# Nanobody mutations at a mixed aromatic and charged surface

The site posed a mixed chemical problem: aromatic and aliphatic side chains, which favor burial, lay among charged groups, which give up water only at a cost. It belonged to an FeS cluster biogenesis domain-containing protein from Listeriaceae, and the binder was a nanobody. All structures and binding effects here were predicted by a model, and experiments might show otherwise.

Target sequence: MNLTFTPAAIRRIELLRGYLPGRLHLDYSTEGCVCENSGIFRLRLVTEPTSEDIEFTSNLGPILIKKWTAVFLEEALTIDFNPKTTALILKSTGQYYNQNLLFADTAGNFIYPNIT

Starting nanobody: EVQLVESGGGLVQPGGSLRLSCAASRFTIYDYYLYWVRQAPGKGLEWVSEIEAGTGITKYPDSVKGRFTISRDNAKNTLYLQMNSLRPEDTAVYYCAAVYVSPIETGLRSVTAYRGQGTLVTVSS

Folding the sequences together gives this model.
């Protein structure tokens, strides 16, 4: 399993995180405004991996994921940025997993763009 | 080439039991983390059990702990789920899955996952 961030996605992620500490985690979360017992993928900064976490390859270095959530994902993944919607996108060749991929800090708070 | 084939699903009354099986072919389960995951109609996926096939170490979420038991038979290359005290909210398609994580000493870390086609479990009240 391999994750490729497009150049536009990299610039967006660096803009959002700034110098916030942590490692990137591709997180399957049941929190937020999805249906009960539903989940969606998001990016999250984490301070330390847990015993449930594994690493997989990306062009931004190793990415953390919980082992069981890997069963949802195809082998080759892309995170892209749509400048029209200003949203990050998690996809594969065959499907979109999330067209509004949110980014959260180590406390679990969503990081929103700072328009200046 | 690689296959995971689930069986044992069906209709059962609340309080009943079912045993699911998952036969693996074209790979050896021993080096894998093995999972049962389920998807209720209109819902996302939820993991319901994990076993590390080599060690036999198991994990369960609170929603099924004490009611479900994952097991495997490495010689038969087969994964099982014993489901007891079934409830209507356990109604779902149940998938078996296998996750391999390459040893860190091989340089690049890789993750390989396989998932079966699923077997339907219906618990009707």
């Amino acid at each position: 399993m391999n994750l490729t961030f497009t150049p536009a996605a990299i610039r967006r992620i660096e803009l959002l995180r700034g110098y916030l500490p942590g490692r990137l985690h591709l997180d399957y979360s049941t929190e937020g405004c999805v249906c009960e017992n539903s989940g969606i993928f998001r990016l999250r900064l984490v301070t330390e991996p847990t015993s449930e976490d594994i690493e997989f390859t990306s062009n931004l270095g190793p990415i953390l994921i919980k082992k069981w959530t890997a069963v949802f994902l195809e082998e080759a993944l892309t995170i892209d940025f749509n400048p029209k919607t200003t949203a990050l996108i998690l996809k594969s060749t065959g499907q979109y997993y999330n067209q509004n991929l949110l980014f959260a800090d180590t406390a679990g708070n969503f990081i929103y763009p700072n328009i200046t | 080439e690689v296959q995971l084939v689930e069986s044992g699903g069906g209709l059962v009354q609340p309080g009943g039991s079912l045993r699911l099986s998952c036969a693996a072919s074209r790979f050896t389960i021993y080096d894998y983390y093995l999972y049962w995951v389920r998807q209720a109609p209109g819902k996302g996926l939820e993991w319901v059990s994990e076993i590390e096939a080599g060690t036999g170490i198991t994990k369960y979420p609170d929603s099924v702990k004490g009611r479900f038991t994952i097991s495997r038979d490495n010689a038969k290359n087969t994964l099982y789920l014993q489901m007891n005290s079934l409830r209507p909210e356990d109604t779902a398609v149940y998938y078996c899955a296998a996750v391999y994580v390459s040893p860190i000493e091989t340089g690049l870390r890789s993750v390989t996952a396989y998932r079966g086609q699923g077997t339907l479990v219906t618990v009707s009240s």

Residues were numbered sequentially along each chain, without an antibody scheme. In the starting complex, binder Y33, Y35, L45, W47, A97 and A113 covered a helical stretch of the target comprising K67, W68, A70, V71 and F72. The binder's CDR3 loop also reached target M1 and the strand around I54, while CDR2 faced target E52. Each mutant was made from and compared with the baseline, the best design up to that point.

## Y35H

Binder Y35, in CDR1, rested against target K67 and W68 and was replaced by histidine. The mutant was level with the baseline by the score and was not kept. It had no reliably modelled pose, so whether the smaller ring preserved these contacts was unknown.

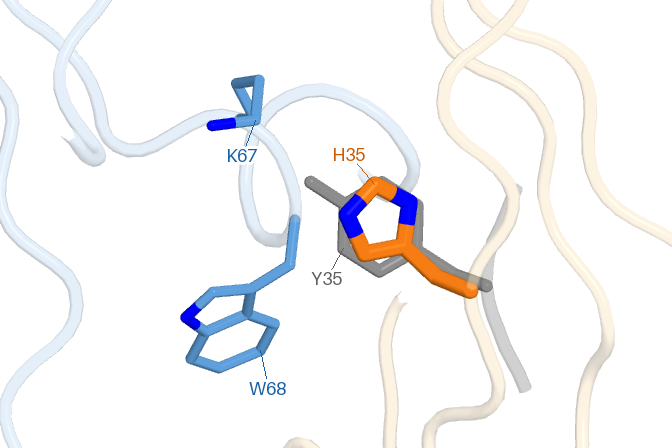
Y35H beside target K67 and W68, with the old side chain in gray, the new one in orange and target residues in blue. Here and below, any dashes link polar atoms that lie close in one sampled model; the discussion ignores those that don't recur across predictions.

## A113V

In CDR3, binder A113 lay against target A70 and V71 and was enlarged to valine. The score was essentially unchanged, and alanine stayed. Valine touched the same two residues, and binder R115 gained a hydrogen bond to the backbone of target V71. The position apparently had room for a branched side chain but drew no benefit from it.

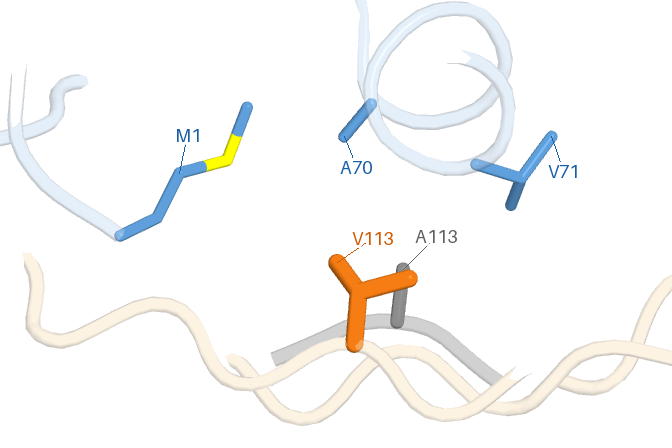
A113V with target M1, A70 and V71.

## D31E

Binder D31, a CDR1 residue without a stable target contact, was lengthened to glutamate. The score did not separate the mutant from the baseline, which stood. No dependable pose emerged, but a neutral result was consistent with retaining the charge at a position outside the interface.

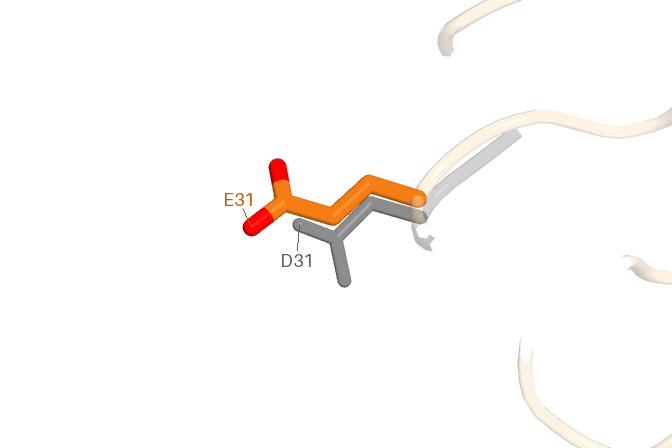
D31E, with no target residue near enough to be drawn.

## E50R, K59R and L108I

In CDR2, binder E50 sat near the like charge of target E52, with which binder K59 formed a salt bridge. Both became arginine, while CDR3 L108, which grazed target T57, became isoleucine. This mutant was inferior by the score and was dropped. Added positive charge might have seemed suited to target E52, but the pose was uncertain and the loss could not be assigned to one mutation.

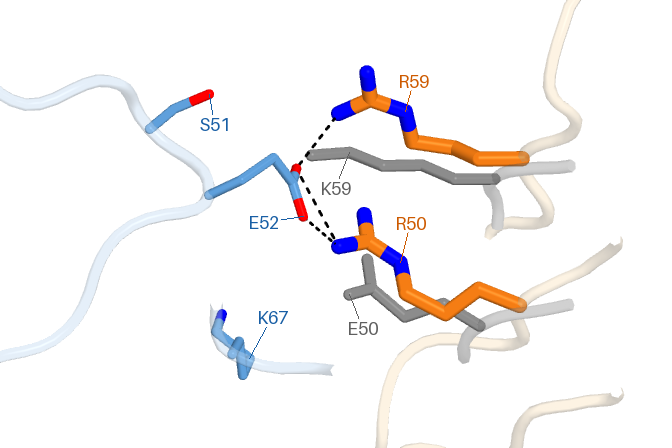
E50R and K59R with target S51, E52 and K67.

## K59R

Binder K59, the salt-bridge partner of target E52, was next changed to arginine alone. The result was comparable to the baseline by the score, and lysine was retained. Although no trustworthy pose showed whether the bridge survived, this suggested that the preceding loss involved E50R, L108I or the combination.

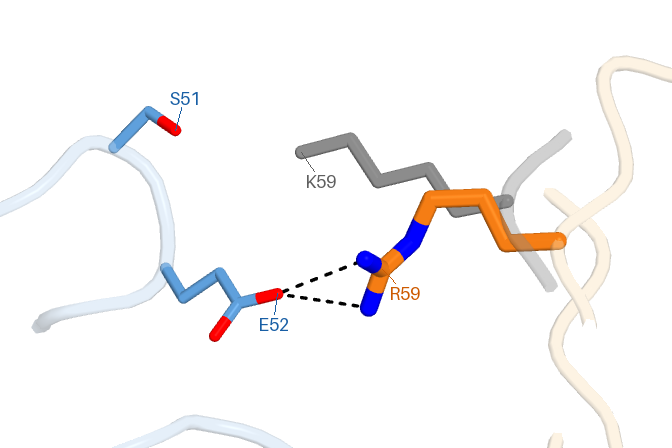
K59R with target S51 and E52.

## L108E

Binder L108, in only marginal contact with target T57, was changed to glutamate. The mutant was superior by the score and became the baseline. E108 made no persistent target contact in this model, so the contacts did not explain the gain. One possibility was that a charged side chain suited a largely unengaged loop position better than a hydrophobic one.

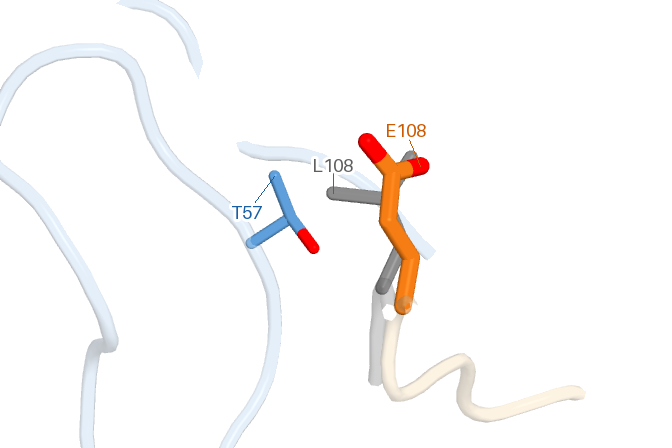
L108E with target T57.

## Y33E, K59N and V99F

Binder Y33 in CDR1, which packed against target K67, became glutamate, and binder K59, paired with target E52, became asparagine. CDR3 V99, which brushed target K67 and V71, became phenylalanine. By the score the combination was inferior, and it was discarded. Its pose was unresolved. Lost aromatic packing, a lost salt bridge and crowding by the new ring were all plausible causes.

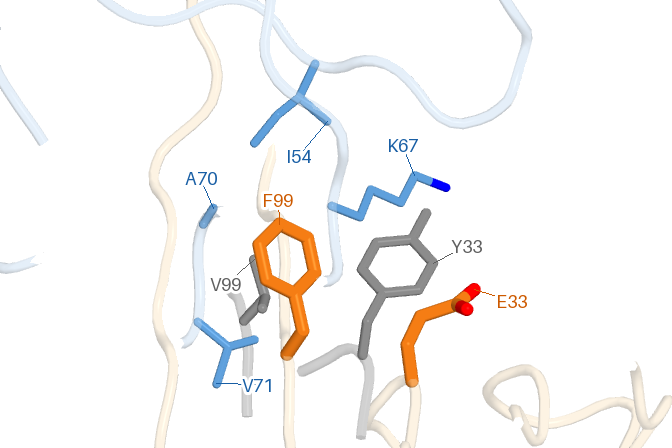
V99F and Y33E with target I54, K67, A70 and V71.

## E50K

The charge of binder E50, close to the acidic target E52, was reversed with lysine. This mutant proved far inferior by the score and was not kept. It could not be placed on the target with confidence. Simple charge matching would have favored lysine, so the glutamate probably served some role in this baseline that its contacts did not reveal.

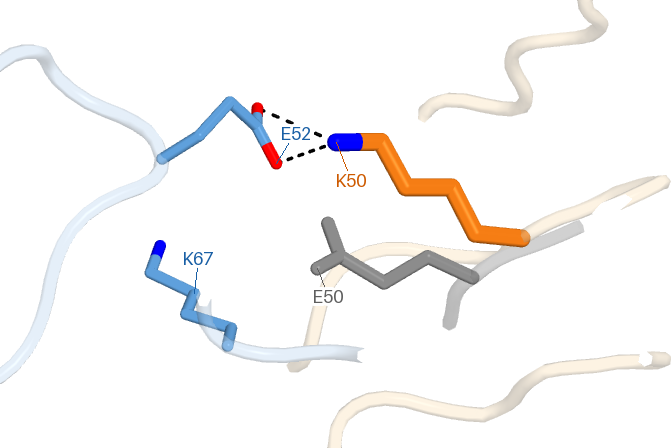
E50K with target E52 and K67.

## Y33F, E50A and Y114H

Binder Y33, against target K67, lost its hydroxyl group, and binder E50, near target E52, was shortened to alanine. CDR3 Y114, which had no stable target contact, became histidine. The score placed the mutant as far inferior, leaving the baseline unchanged. No reliable pose was obtained. The E50K result made loss of the glutamate a suspect, although this mutant did not isolate it.

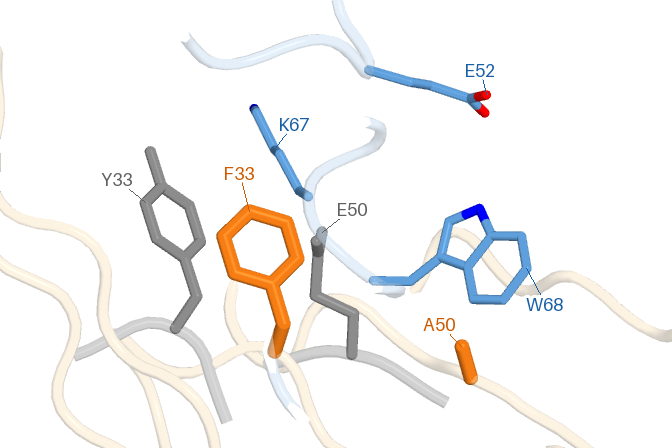
Y33F and E50A with target E52, K67 and W68.

## Y114H

Binder Y114, which did not steadily engage the target, was changed to histidine alone. Superior by the score, this mutant became the baseline, carrying L108E with it. H114 likewise made no stable contact, and binder R109 lost a backbone hydrogen bond to target T57, so the contacts left the gain unexplained. The preceding loss now pointed toward Y33F, E50A or an effect of combining mutations.

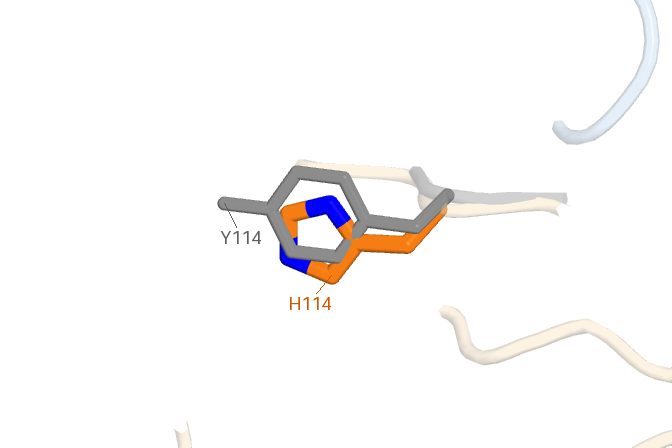
Y114H, with no target residue near enough to be drawn.

## I57T

Binder I57 in CDR2 had no lasting target contact and was replaced by threonine. The two designs were about equal by the score, and the baseline was retained. Threonine also stayed clear of the target, which probably explained the tolerance for a more polar side chain.

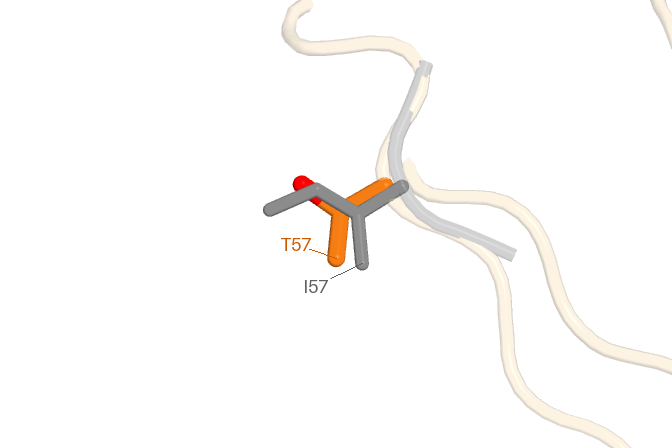
I57T, with no target residue within drawing range.

## E50K, Y100R and T112A

Lysine again replaced binder E50 near target E52, now with arginine at Y100 and alanine at T112, two CDR3 positions lacking steady target contacts. The mutant was far inferior by the score and was set aside. Its binding pose remained uncertain. E50K alone had caused a large loss and could have accounted for this one, leaving the other two mutations unjudged.

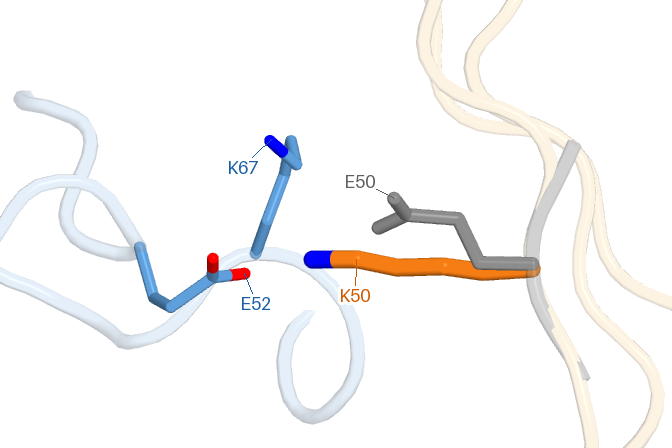
E50K with target E52 and K67, the mutant overlaid on the earlier design's pose.

## E50W

Binder E50, still neighboring target E52, was exchanged for a bulky, uncharged tryptophan. By the score this was a far inferior design, and glutamate stayed. No convincing pose was found. Mutants with basic, small and aromatic replacements had all lost ground, suggesting that the interface, as then arranged, depended on the glutamate.

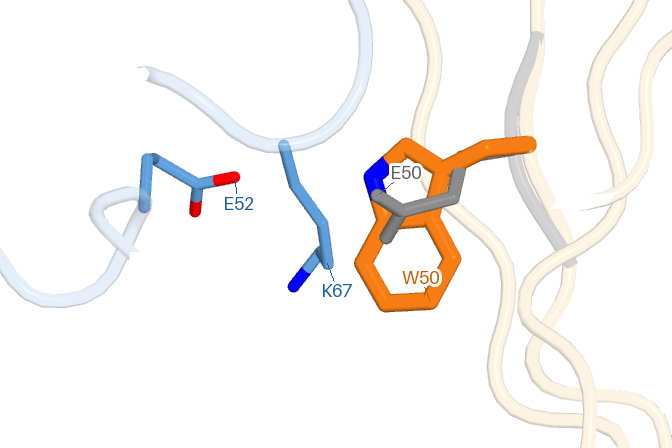
E50W with target E52 and K67, the mutant overlaid on the earlier design's pose.

## Y30R, I57T and S110L

Three binder residues without stable target contacts were changed: Y30 in CDR1 to arginine, I57 in CDR2 to threonine and S110 in CDR3 to leucine. The mutant was superior by the score, and all three mutations entered the baseline.

R30 and T57 of the binder remained unengaged, whereas L110 nestled against target M1, I54, F56 and A70 and formed a backbone-to-backbone hydrogen bond with target E55. Binder V111 gave up its contacts with target I54 and F56. Elsewhere, binder Y33 gained a hydrogen bond to target K67, and binder V37 and L45 met target W68. Leucine probably supplied a hydrophobic anchor that serine could not, although its contribution was not isolated.

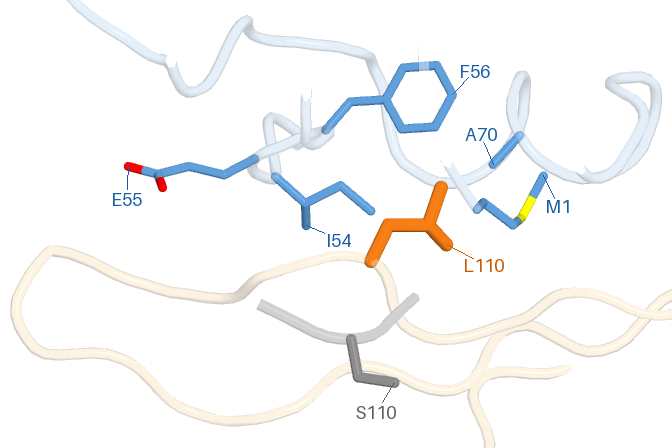
S110L with target M1, I54, E55, F56 and A70, the old binder overlaid on the new pose.

## E108L, L110S and H114Y

Three CDR3 residues were returned to their starting identities. In the baseline, binder E108 now lay against target I54, formed a salt bridge with target K67 and shared a backbone hydrogen bond with target E55. Binder L110 occupied the hydrophobic patch around target F56, and binder H114 had no steady contact. The reversion was far inferior by the score and was rejected.

None of the restored residues held a stable target contact. Binder Y33 lost its hydrogen bond to target K67, and binder I104 and T106 lost their contacts with target E55. Renewed packing of binder V111 on target M1 and I54, and of binder A113 on target A70, evidently did not compensate. The result supported the three baseline residues as a group, with E108 and L110 likely holding CDR3 along the target strand.

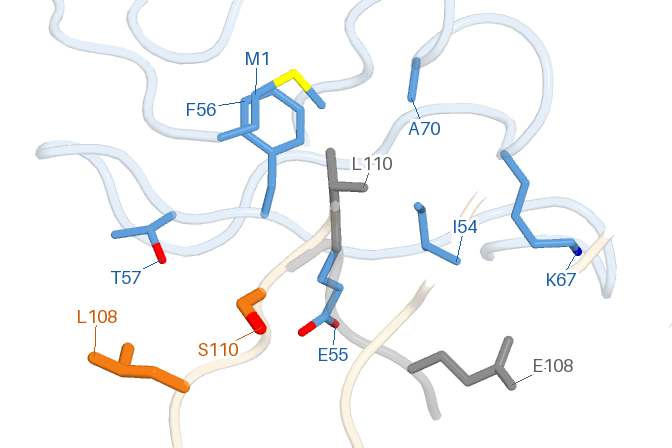
L110S and E108L with target M1, I54, E55, F56, T57, K67 and A70.

## E50K, I104T and T112A

Binder E50, which in this baseline no longer had a steady target contact, became lysine. In CDR3, I104, which packed against target E55, became threonine, and T112, which lightly touched target M1 and E75, became alanine. The score rated this mutant superior, and it became the baseline.

Binder K50 formed a salt bridge with target E52, and binder Y35 gained both packing and a hydrogen bond there. Binder T104 only skimmed target E55, binder A112 had no stable contact, and binder A113 gained contact with target V71. The binder lost the hydrogen bond from Y33 to target K67, along with packing of E108 on target I54 and of L110 on target A70.

E50K had been strongly unfavorable earlier, so its effect appeared to depend on context. The rearranged interface may have let lysine reach target E52, or I104T may have contributed; no mutant separated these possibilities.

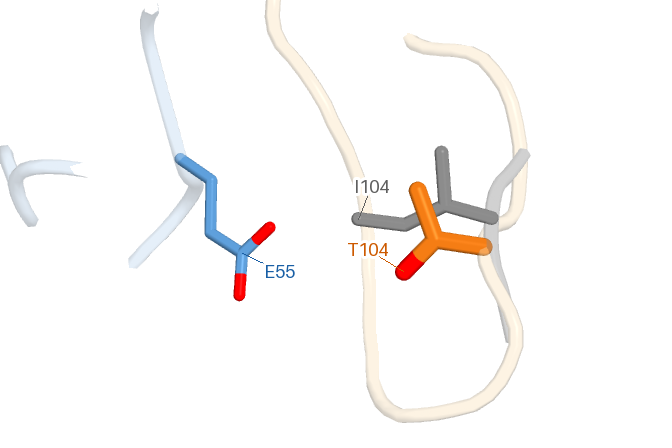
I104T with target E55.

## The accumulated mutations

The best design overall carried Y30R, E50K, I57T, I104T, L108E, S110L, T112A and Y114H. It was far superior to the starting nanobody by the score, and its interface was predicted with confidence.

Final nanobody: EVQLVESGGGLVQPGGSLRLSCAASRFTIRDYYLYWVRQAPGKGLEWVSKIEAGTGTTKYPDSVKGRFTISRDNAKNTLYLQMNSLRPEDTAVYYCAAVYVSPTETGERLVAAHRGQGTLVTVSS

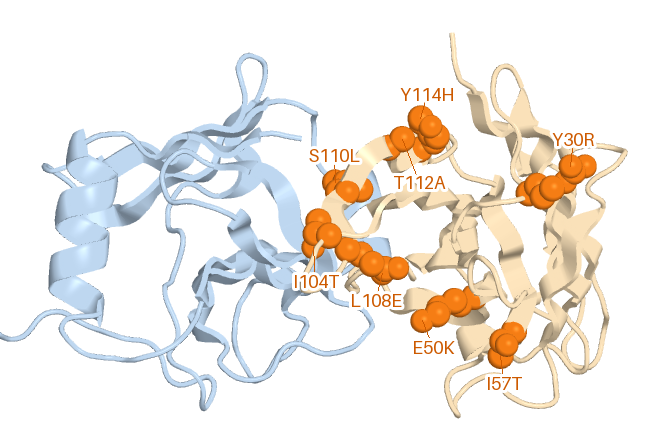
The whole final complex, with the target in pale blue, the binder in pale orange and side chains that differ from the start as orange spheres.

The predictions favored an aromatic and aliphatic face over the target helix. Binder Y35, V37, L45, W47 and Y95 together covered target W68 and F72, while binder Y33 and V99 lay against target K67. Small side chains at binder 97 and 113 sufficed against target V71, whose backbone accepted a hydrogen bond from binder R115. In CDR3, the favored arrangement placed leucine at 110 against target M1, I54 and F56 and glutamate at 108 opposite target K67, with both backbones bonded to target E55. Histidine at binder 114 was also favored, for reasons the contacts did not show.

The predictions argued against reverting binder 108, 110 and 114 together and against combining Y33E, K59N and V99F. They also disfavored replacing binder E50 on charge logic alone: lysine there, paired with target E52, was favored only in a design whose CDR3 had been remodelled.